# Mutations in a minibinder against ClpS

The target is ClpS, the adapter protein of the ATP-dependent Clp protease, from Planctomycetota. Its binding site is a mostly helical surface where tyrosines and leucines lie among positively charged arginines.

Target sequence: MWHPEIDETPLRAPLWLSYPDPPGEDPSPEIDRESSVALDEELEKLWKVVVWNDPVNLMSYVVYVLQRLFGYSLEEATELMLEVHNDGKSIVKITEQERGERYVTRLHSYGLQATMEKDN

Starting minibinder, 93 residues: MKFYVKELEGSGILAILFKRDDGYLSDFAYDLNSGELQQVAEFAIEVVIDEDADEDEIEEEFEEYVEEDGLEEFNEETIEEMIEKLKEYIENQ

The two are predicted to dock like this:
């Protein structure tokens, strides 16, 4: 092993190392990596806007506020309201931090209980 | 007096945002079927946008607020002359 030299004689080894094309290069990093990294970074920067159950507010009022602030259909807003009522809370929007902060402030000005937390 | 409106999907309600001269926003719901108008909320514009903003920042953020909510400016010429100029500016406060 350590002997070979075997050097340059006509009979030899050679280049019996396989010819590794640079196959590892195929993990086309640019496109996949860029897309993947961008998606991961976007997801890591997102925040959940959460509305909490509050027995003071009527169910129909909660539905109205969800439609007004988030543009949901009557059916979508009703489903979210039912989650608030039945499960104690619902994630009503996932968005960037600054926008989430504005949504929470707006939900508070309509009298709803709301918080935000990271979406990861 | 400026009004900003959006019909809420599936409910038959017209949301109306009224920007007051005193720096408040008034949010109303108008039932397009029954004709009933209800004040839903009233807030200072800074509470909604940013308490420390100057006037230019407030105006920019308000435009973003309107656009983000999908509200459109409504120049009167009906919806009953914007509900009789929002019932005479809420009965002449």
């Amino acid at each position: 092993m350590w002997h070979p030299e075997i050097d340059e004689t006509p009979l030899r080894a050679p280049l019996w190392l396989s010819y590794p094309d640079p196959p590892g290069e195929d993990p086309s990093p640019e496109i996949d990596r860029e897309s993947s990294v961008a998606l991961d970074e976007e997801l890591e920067k997102l925040w959940k806007v959460v509305v909490w159950n509050d027995p003071v507010n009527l169910m129909s009022y909660v539905v109205y506020v969800l439609q007004r602030l988030f543009g949901y259909s009557l059916e979508e807003a009703t489903e979210l309201m039912l989650e608030v009522h039945n499960d104690g809370k619902s994630i009503v929007k996932i968005t960037e931090q600054e926008r989430g902060e504005r949504y929470v402030t707006r939900l508070h000005s309509y009298g709803l209980q709301a918080t935000m937390e990271k979406d990861n | 007096m400026k009004f900003y409106v959006k019909e809420l999907e599936g409910s038959g309600i017209l949301a109306i945002l009224f920007k007051r001269d005193d720096g408040y926003l008034s949010d109303f719901a108008y039932d397009l079927n029954s004709g009933e108008l209800q004040q839903v909320a009233e807030f200072a514009i800074e509470v909604v946008i940013d308490e420390d903003a100057d006037e230019d920042e407030i105006e920019e953020e308000f435009e973003e607020y309107v656009e983000e909510d999908g509200l459109e400016e409504f120049n009167e010429e009906t919806i009953e002359e914007m509900i009789e100029k929002l019932k005479e500016y809420i009965e002449n406060q």

All structures and binding effects described here are computed predictions, and however reasonable they seem, none has been measured.

In the starting design, the binder's strands and nearby loops cover target Y61, Y64 and Y110, mainly with hydrophobic side chains. Binder D27, E68 and D69 meet the target's arginines. Each candidate is made from, and compared with, the current lead, meaning the best design so far.

## 1. K6L/Y65F/D69F

K6L/Y65F/D69F is expected to reduce affinity greatly, so the starting design remains the current lead. In binder strand 1, leucine loses the hydrogen bond from K6 to the backbone of target R68. In helix 1, F65 still lies against target R106 but lacks the hydroxyl to hydrogen-bond with it. Binder F69 trades salt bridges with target R68 and R106 for nonpolar contact with target L69 and Y103.

The binder shifts, bringing its A15 against target R68. The new packing apparently cannot replace the polar interactions, though no single mutation can be blamed.

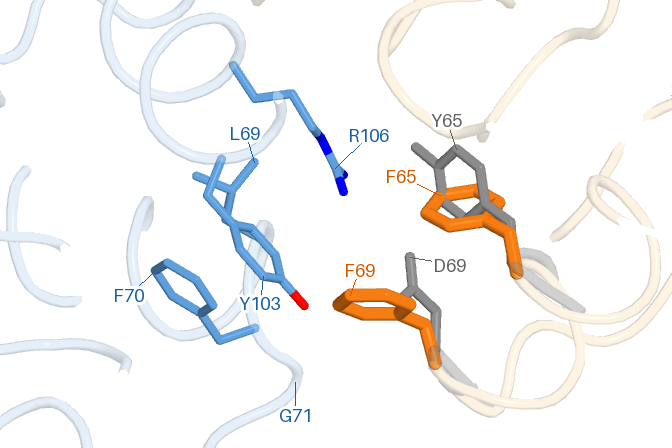
D69F and Y65F near target L69, Y103 and R106, with the old binder overlaid on the new pose, old side chains in gray, new ones in orange and target residues in blue. Here and below, any dashes link polar atoms that lie close in one sampled model; a bond that most other predictions lack is treated as absent in the text.

## 2. V47D

V47D is expected to leave affinity about the same and is not kept. This binder loop position only grazes target T105, whether it holds valine or aspartate, which may explain why a charge is tolerated. The binder's placement changes, and its F43 loses contact with target S109.

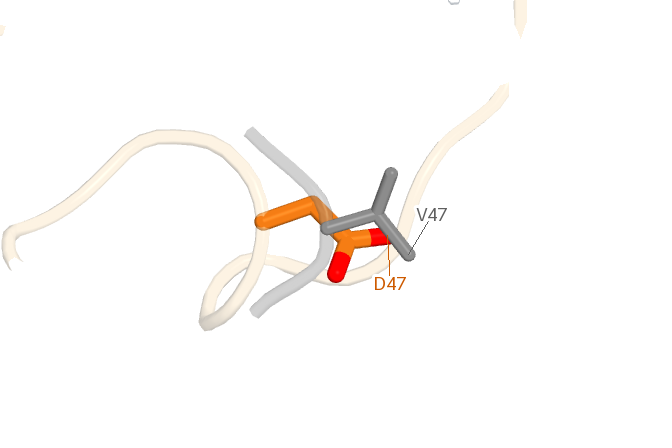
V47D, with no target residue close enough to be drawn.

## 3. S11I

S11I is expected neither to help nor to hurt, and the current lead stands. The binder's loop serine sits at the fringe of target Q67 and L74, whereas the larger isoleucine rests against target Y64 and L74. As the binder resettles, its L8 reaches target R68. However, binder E9 loses its backbone hydrogen bond with target L74, and binder F43 leaves target Y110. The gains and losses plausibly cancel.

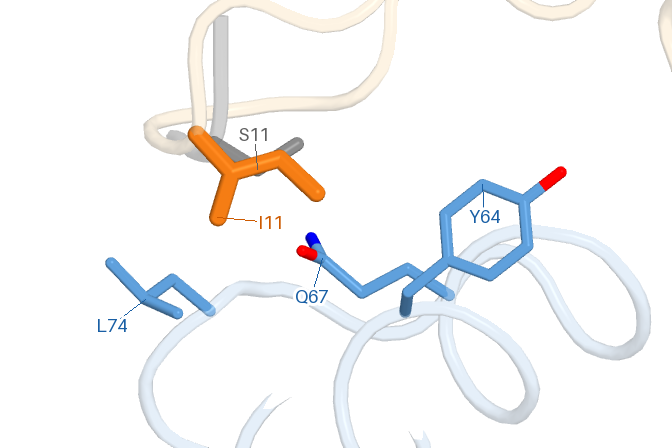
S11I with target Y64, Q67 and L74, the old binder overlaid on the new pose.

## 4. Y65M

Y65M is expected to enhance affinity, and this candidate becomes the current lead. Methionine in binder helix 1 gives up the tyrosine's hydrogen bond to target R106 but stays against that arginine. In the adjusted pose, binder V48 contacts target R102, binder E61 forms a salt bridge with the same residue, and binder E68 hydrogen-bonds to target Y103. One possible reading is that a flexible chain lets the helix settle better than a rigid ring does.

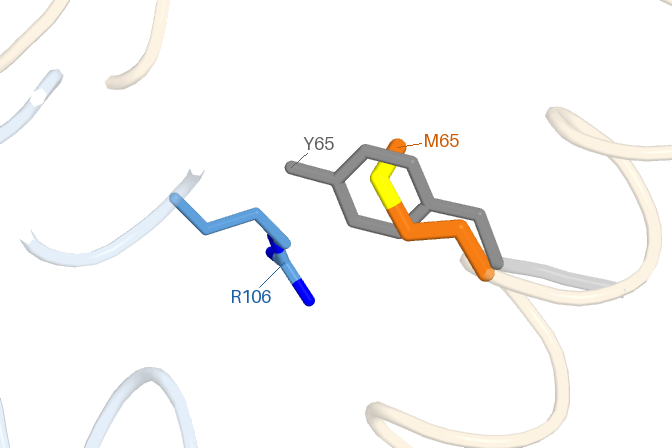
Y65M beside target R106, the old binder overlaid on the new pose.

## 5. D69Q

D69Q is expected to hurt severely and is discarded. The aspartate in binder helix 1 forms salt bridges with target R68 and R106. Glutamine is polar too, but longer and uncharged. This candidate cannot be placed reliably on the target, so its contacts are unknown. The result suggests that polarity alone is insufficient here, and that the arginines favor a negative charge between them.

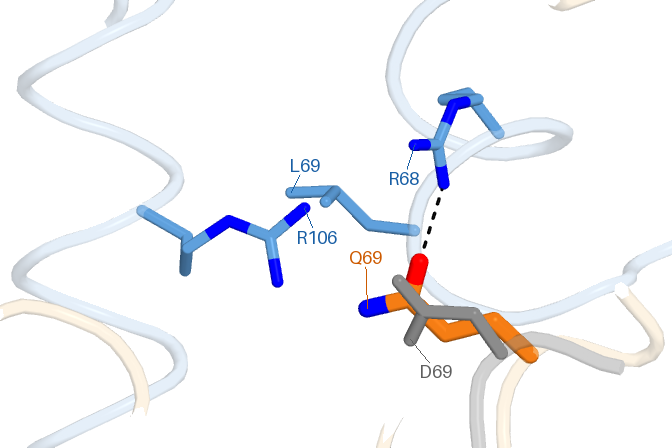
D69Q with target R68, L69 and R106.

## 6. E61T

Little change in affinity is expected from E61T, which is not carried forward. Threonine in binder helix 1 loses the glutamate's salt bridge with target R102 and finds no lasting partner. The binder moves, and its V48 also parts from that arginine. These contacts appear with Y65M, but their apparent dispensability argues that they do not explain its predicted benefit.

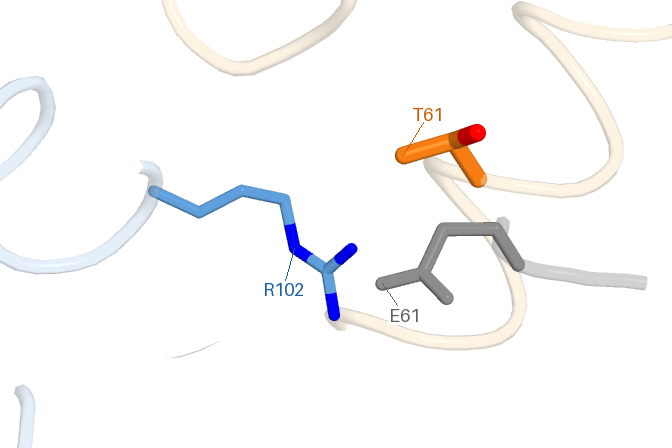
E61T beside target R102.

## 7. K6S/A41I/I49D

Together, K6S/A41I/I49D are expected to reduce affinity sharply, leaving the current lead in place. Beforehand, binder K6 hydrogen-bonds to the backbone of target R68, A41 in strand 4 sits against target Y110, and I49 in a loop lightly brushes target R102. No dependable pose emerges for the candidate. Serine may be too short to keep the hydrogen bond, or isoleucine too bulky for the alanine's space, but the mutations' effects cannot be separated.

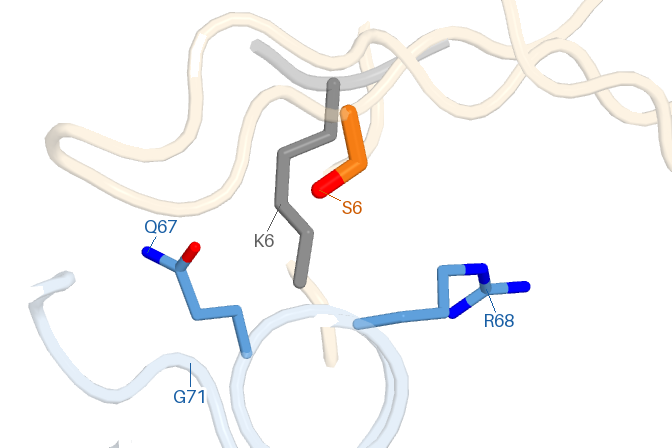
K6S with target Q67, R68 and G71, the candidate overlaid on the earlier design's pose.

## 8. D69Y

A large loss of affinity is expected for D69Y, and it is dropped. Tyrosine lies against target L69 and R106 but cannot reproduce the aspartate's salt bridges. The binder repositions, with its A15 meeting target R68 while its K6 loses the hydrogen bond there and its V48 leaves target R102. As with glutamine, the missing charge is a likely cause, and aromatic packing does not appear to compensate.

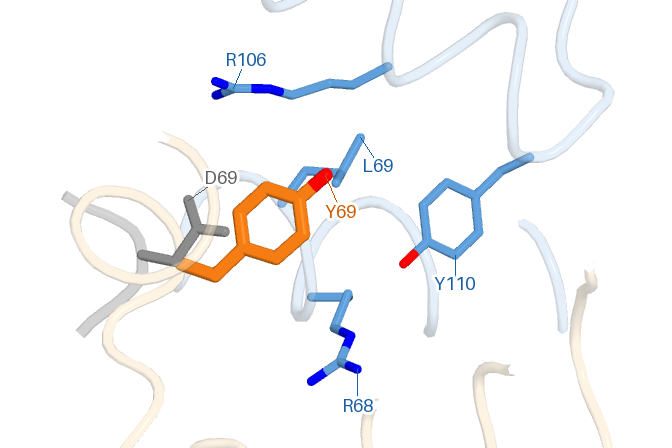
D69Y among target R68, L69, R106 and Y110.

## 9. M65Q

M65Q is expected to make no appreciable difference, so methionine stays. Glutamine keeps the contact with target R106 despite some movement of the binder. The two side chains differ in polarity but are similar in length and flexibility, suggesting that shape matters more than hydrophobicity at binder position 65.

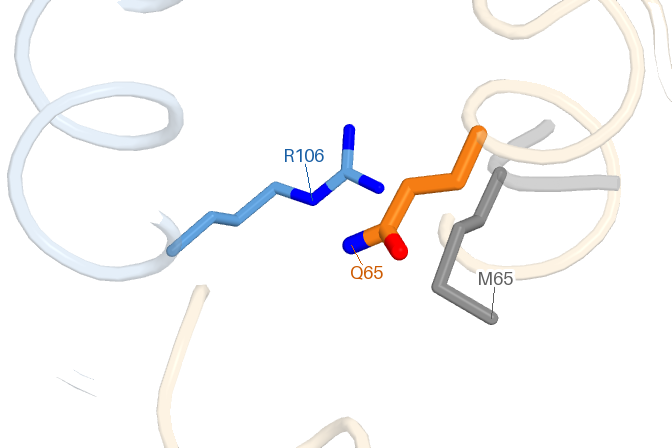
M65Q beside target R106.

## 10. E68I

With E68I, affinity is expected to hold roughly steady, and the mutation is not adopted. The glutamate in binder helix 1 forms a salt bridge with target R99 and a hydrogen bond with target Y103, while isoleucine scarcely reaches either. The contrast with neighboring binder D69 is instructive: salt bridges that look alike in a structure can differ widely in predicted importance.

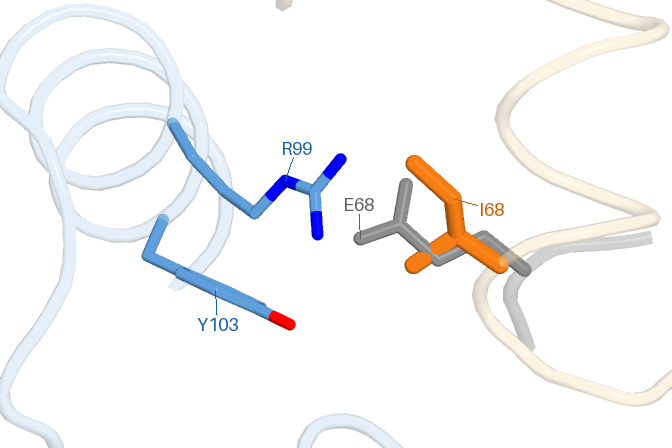
E68I with target R99 and Y103.

## 11. E9D/L17M/D69M

E9D/L17M/D69M is expected to hurt substantially and is set aside. In the binder loop, D9 keeps a backbone hydrogen bond to target Q67 but loses the contacts with target S73 and L74. Binder M17, in strand 2, remains marginal to the interface. Binder M69 touches target L69 in place of the salt bridges with target R68 and R106.

In the altered pose, binder E68 pairs with target R106 and binder A15 meets target R68, while binder K6 and V48 lose their contacts with target R68 and R102, respectively. The outcome fits the other replacements of D69, although the accompanying mutations may contribute.

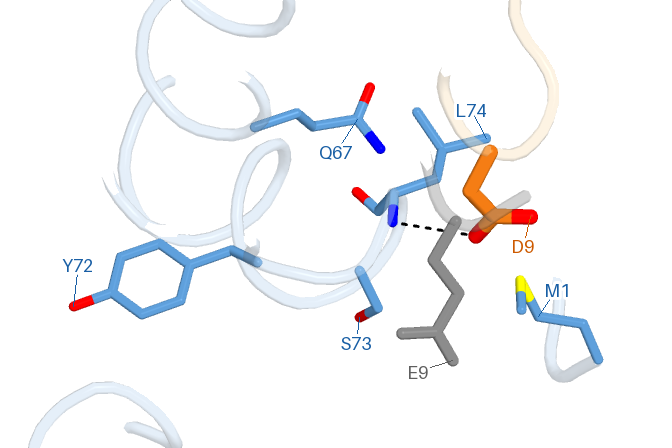
E9D near target Q67, Y72, S73 and L74.

## 12. S11W/N33M/I49F

The combination S11W/N33M/I49F is expected to reduce affinity markedly and is not retained. All three positions lie in binder loops. S11 and I49 have only glancing contact with the target, N33 has nothing persistent, and none of the larger replacements engages it steadily. Instead the binder is displaced, separating its L8 from target Q67 and its E9 from target Q67 and S73. Added bulk may unsettle this edge of the interface, but which mutation is responsible is unclear.

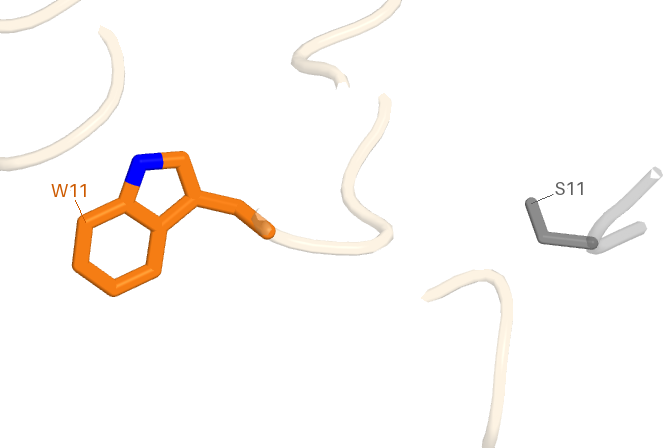
S11W, with the old binder overlaid on the new pose and no target residue near enough to be drawn.

## 13. D27P

D27P is expected to hurt greatly, and the current lead is unchanged. From binder strand 3, D27 forms a salt bridge with target R68 and a hydrogen bond with target Y110, fitting closely against both. The proline candidate has no trustworthy placement. Proline removes the carboxylate and also tends to disrupt strands because it lacks a backbone amide hydrogen, so either effect could be at work.

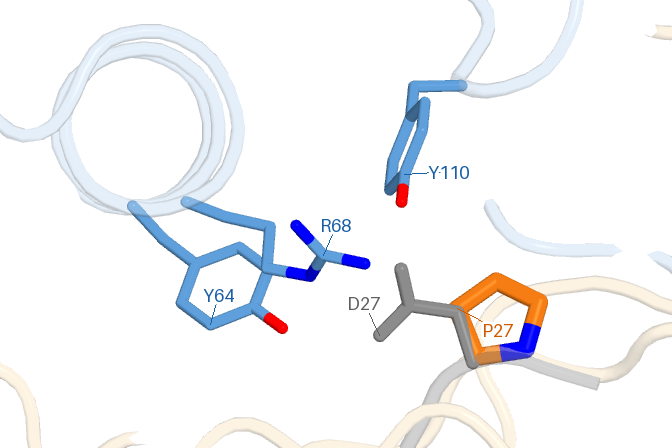
D27P with target Y64, R68 and Y110, the candidate overlaid on the earlier design's pose.

## 14. A15E

A15E is expected to reduce affinity steeply and is rejected. The alanine in binder strand 2 only skims target Y64 and R68, whereas glutamate presses against that arginine and forms a salt bridge. Yet the binder shifts, and its V48 loses contact with target R102 and R106. The longer side chain may crowd a region where binder D27 and D69 already pair with target R68. A complementary charge can thus be unfavorable overall.

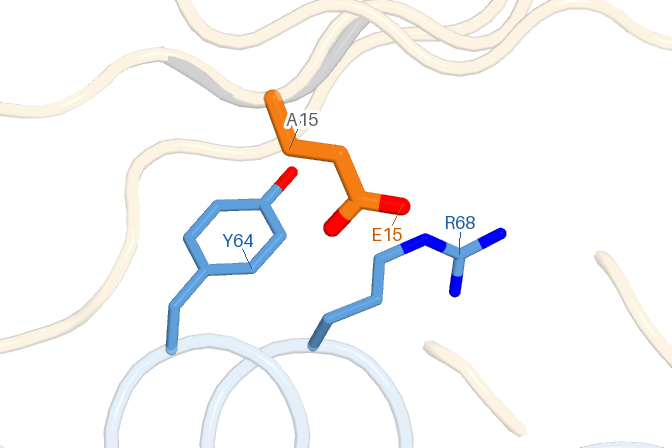
A15E with target Y64 and R68, the old binder overlaid on the new pose.

## 15. K6M/L17M/E68R

K6M/L17M/E68R is expected to hurt and is not kept. Binder M6 cannot make the lysine's hydrogen bond to the backbone of target R68, and binder M17, like the leucine, hardly contacts that residue. At binder position 68, arginine loses the hydrogen bond to target Y103 and replaces the salt bridge to target R99 with a close approach of like charges. Repulsion and the lost K6 bond are both plausible causes, and neither is isolated.

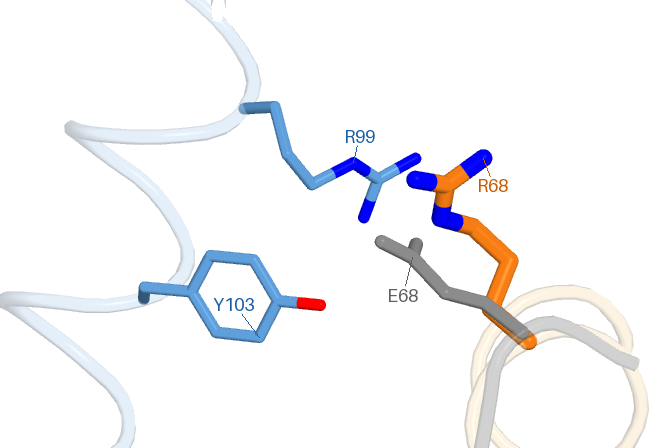
E68R with target R99 and Y103.

## 16. V40K/V47D/N75E

V40K/V47D/N75E is expected to help, making this candidate the current lead. In binder strand 4, V40 contacts target Y61, Y64 and Y110. Lysine leaves the last of these but stays against the others and gains a backbone hydrogen bond to target Y61. Its long hydrocarbon stem is chemically suited to lying along aromatic rings. Binder D47 still only grazes target T105, and loop position 75 has no stable target contact before or after.

Elsewhere, binder S11 meets target L74, binder D27 rests against target Y64, and the backbone of binder F28 hydrogen-bonds to that tyrosine. Binder V48 and E61 release target R102, and binder E68 loses its bond to target Y103. Closer engagement of target Y61 and Y64 may explain the predicted gain, but it can only be assigned to the mutations as a set.

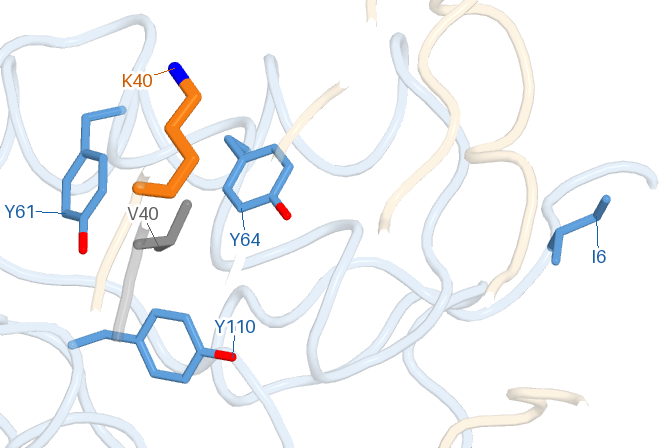
V40K with target Y61, Y64 and Y110.

## 17. D27M

D27M is expected to reduce affinity drastically, so the current lead stands. Binder D27 here hydrogen-bonds to target Y64 and Y110 and forms a salt bridge with target R68. Methionine cannot supply this network, and the candidate's binding pose is unresolved. Since methionine generally suits strands, the result points to the lost carboxylate as a liability shared with D27P.

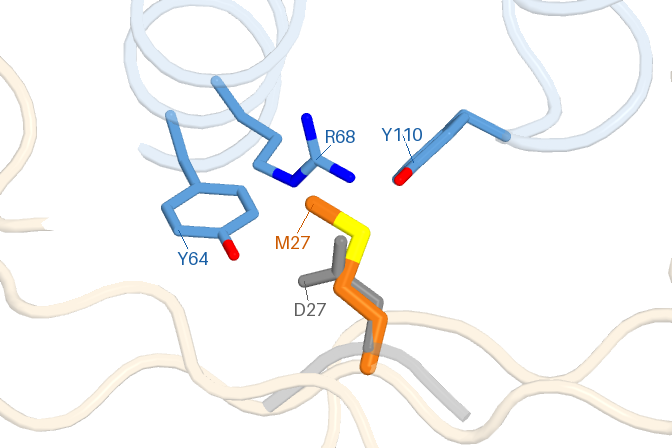
D27M with target Y64, R68 and Y110, the candidate overlaid on the earlier design's pose.

## The resulting design

The best design overall is candidate 16, which carries V40K/V47D/Y65M/N75E. It is expected to bind far better than the starting design, and its interface is predicted with confidence.

Final sequence: MKFYVKELEGSGILAILFKRDDGYLSDFAYDLNSGELQQKAEFAIEDVIDEDADEDEIEEEFEEMVEEDGLEEFEEETIEEMIEKLKEYIENQ

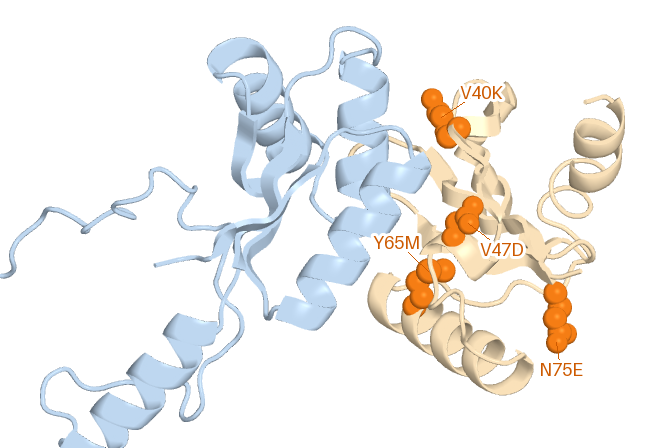
The whole final complex, with the target in pale blue, the binder in pale orange and side chains that differ from the start as orange spheres.

## What the predictions favor

The predictions most clearly favor aspartate at binder positions 27 and 69. D27 links target Y64, R68 and Y110, while D69 pairs with target R68 and R106. Every candidate that replaces either is expected to lose much affinity.

At binder position 65, a flexible methionine or glutamine against target R106 is preferred to tyrosine. Binder L8, A29, A41 and F43 provide nonpolar cover for target Y64 and Y110, though their individual contributions are untested. Lysine fits at binder position 40 as part of a favorable combination. Keeping binder K6 also seems prudent, although it is only ever changed alongside other residues.

Binder positions 11, 47, 61 and 68 each tolerate the single substitution tried, without predicted gain. The predictions argue against trading the central aspartates for hydrophobic contact and against adding glutamate at binder position 15. More tentatively, they disfavor loading the binder's loops with bulky residues or placing a positive charge opposite target R99.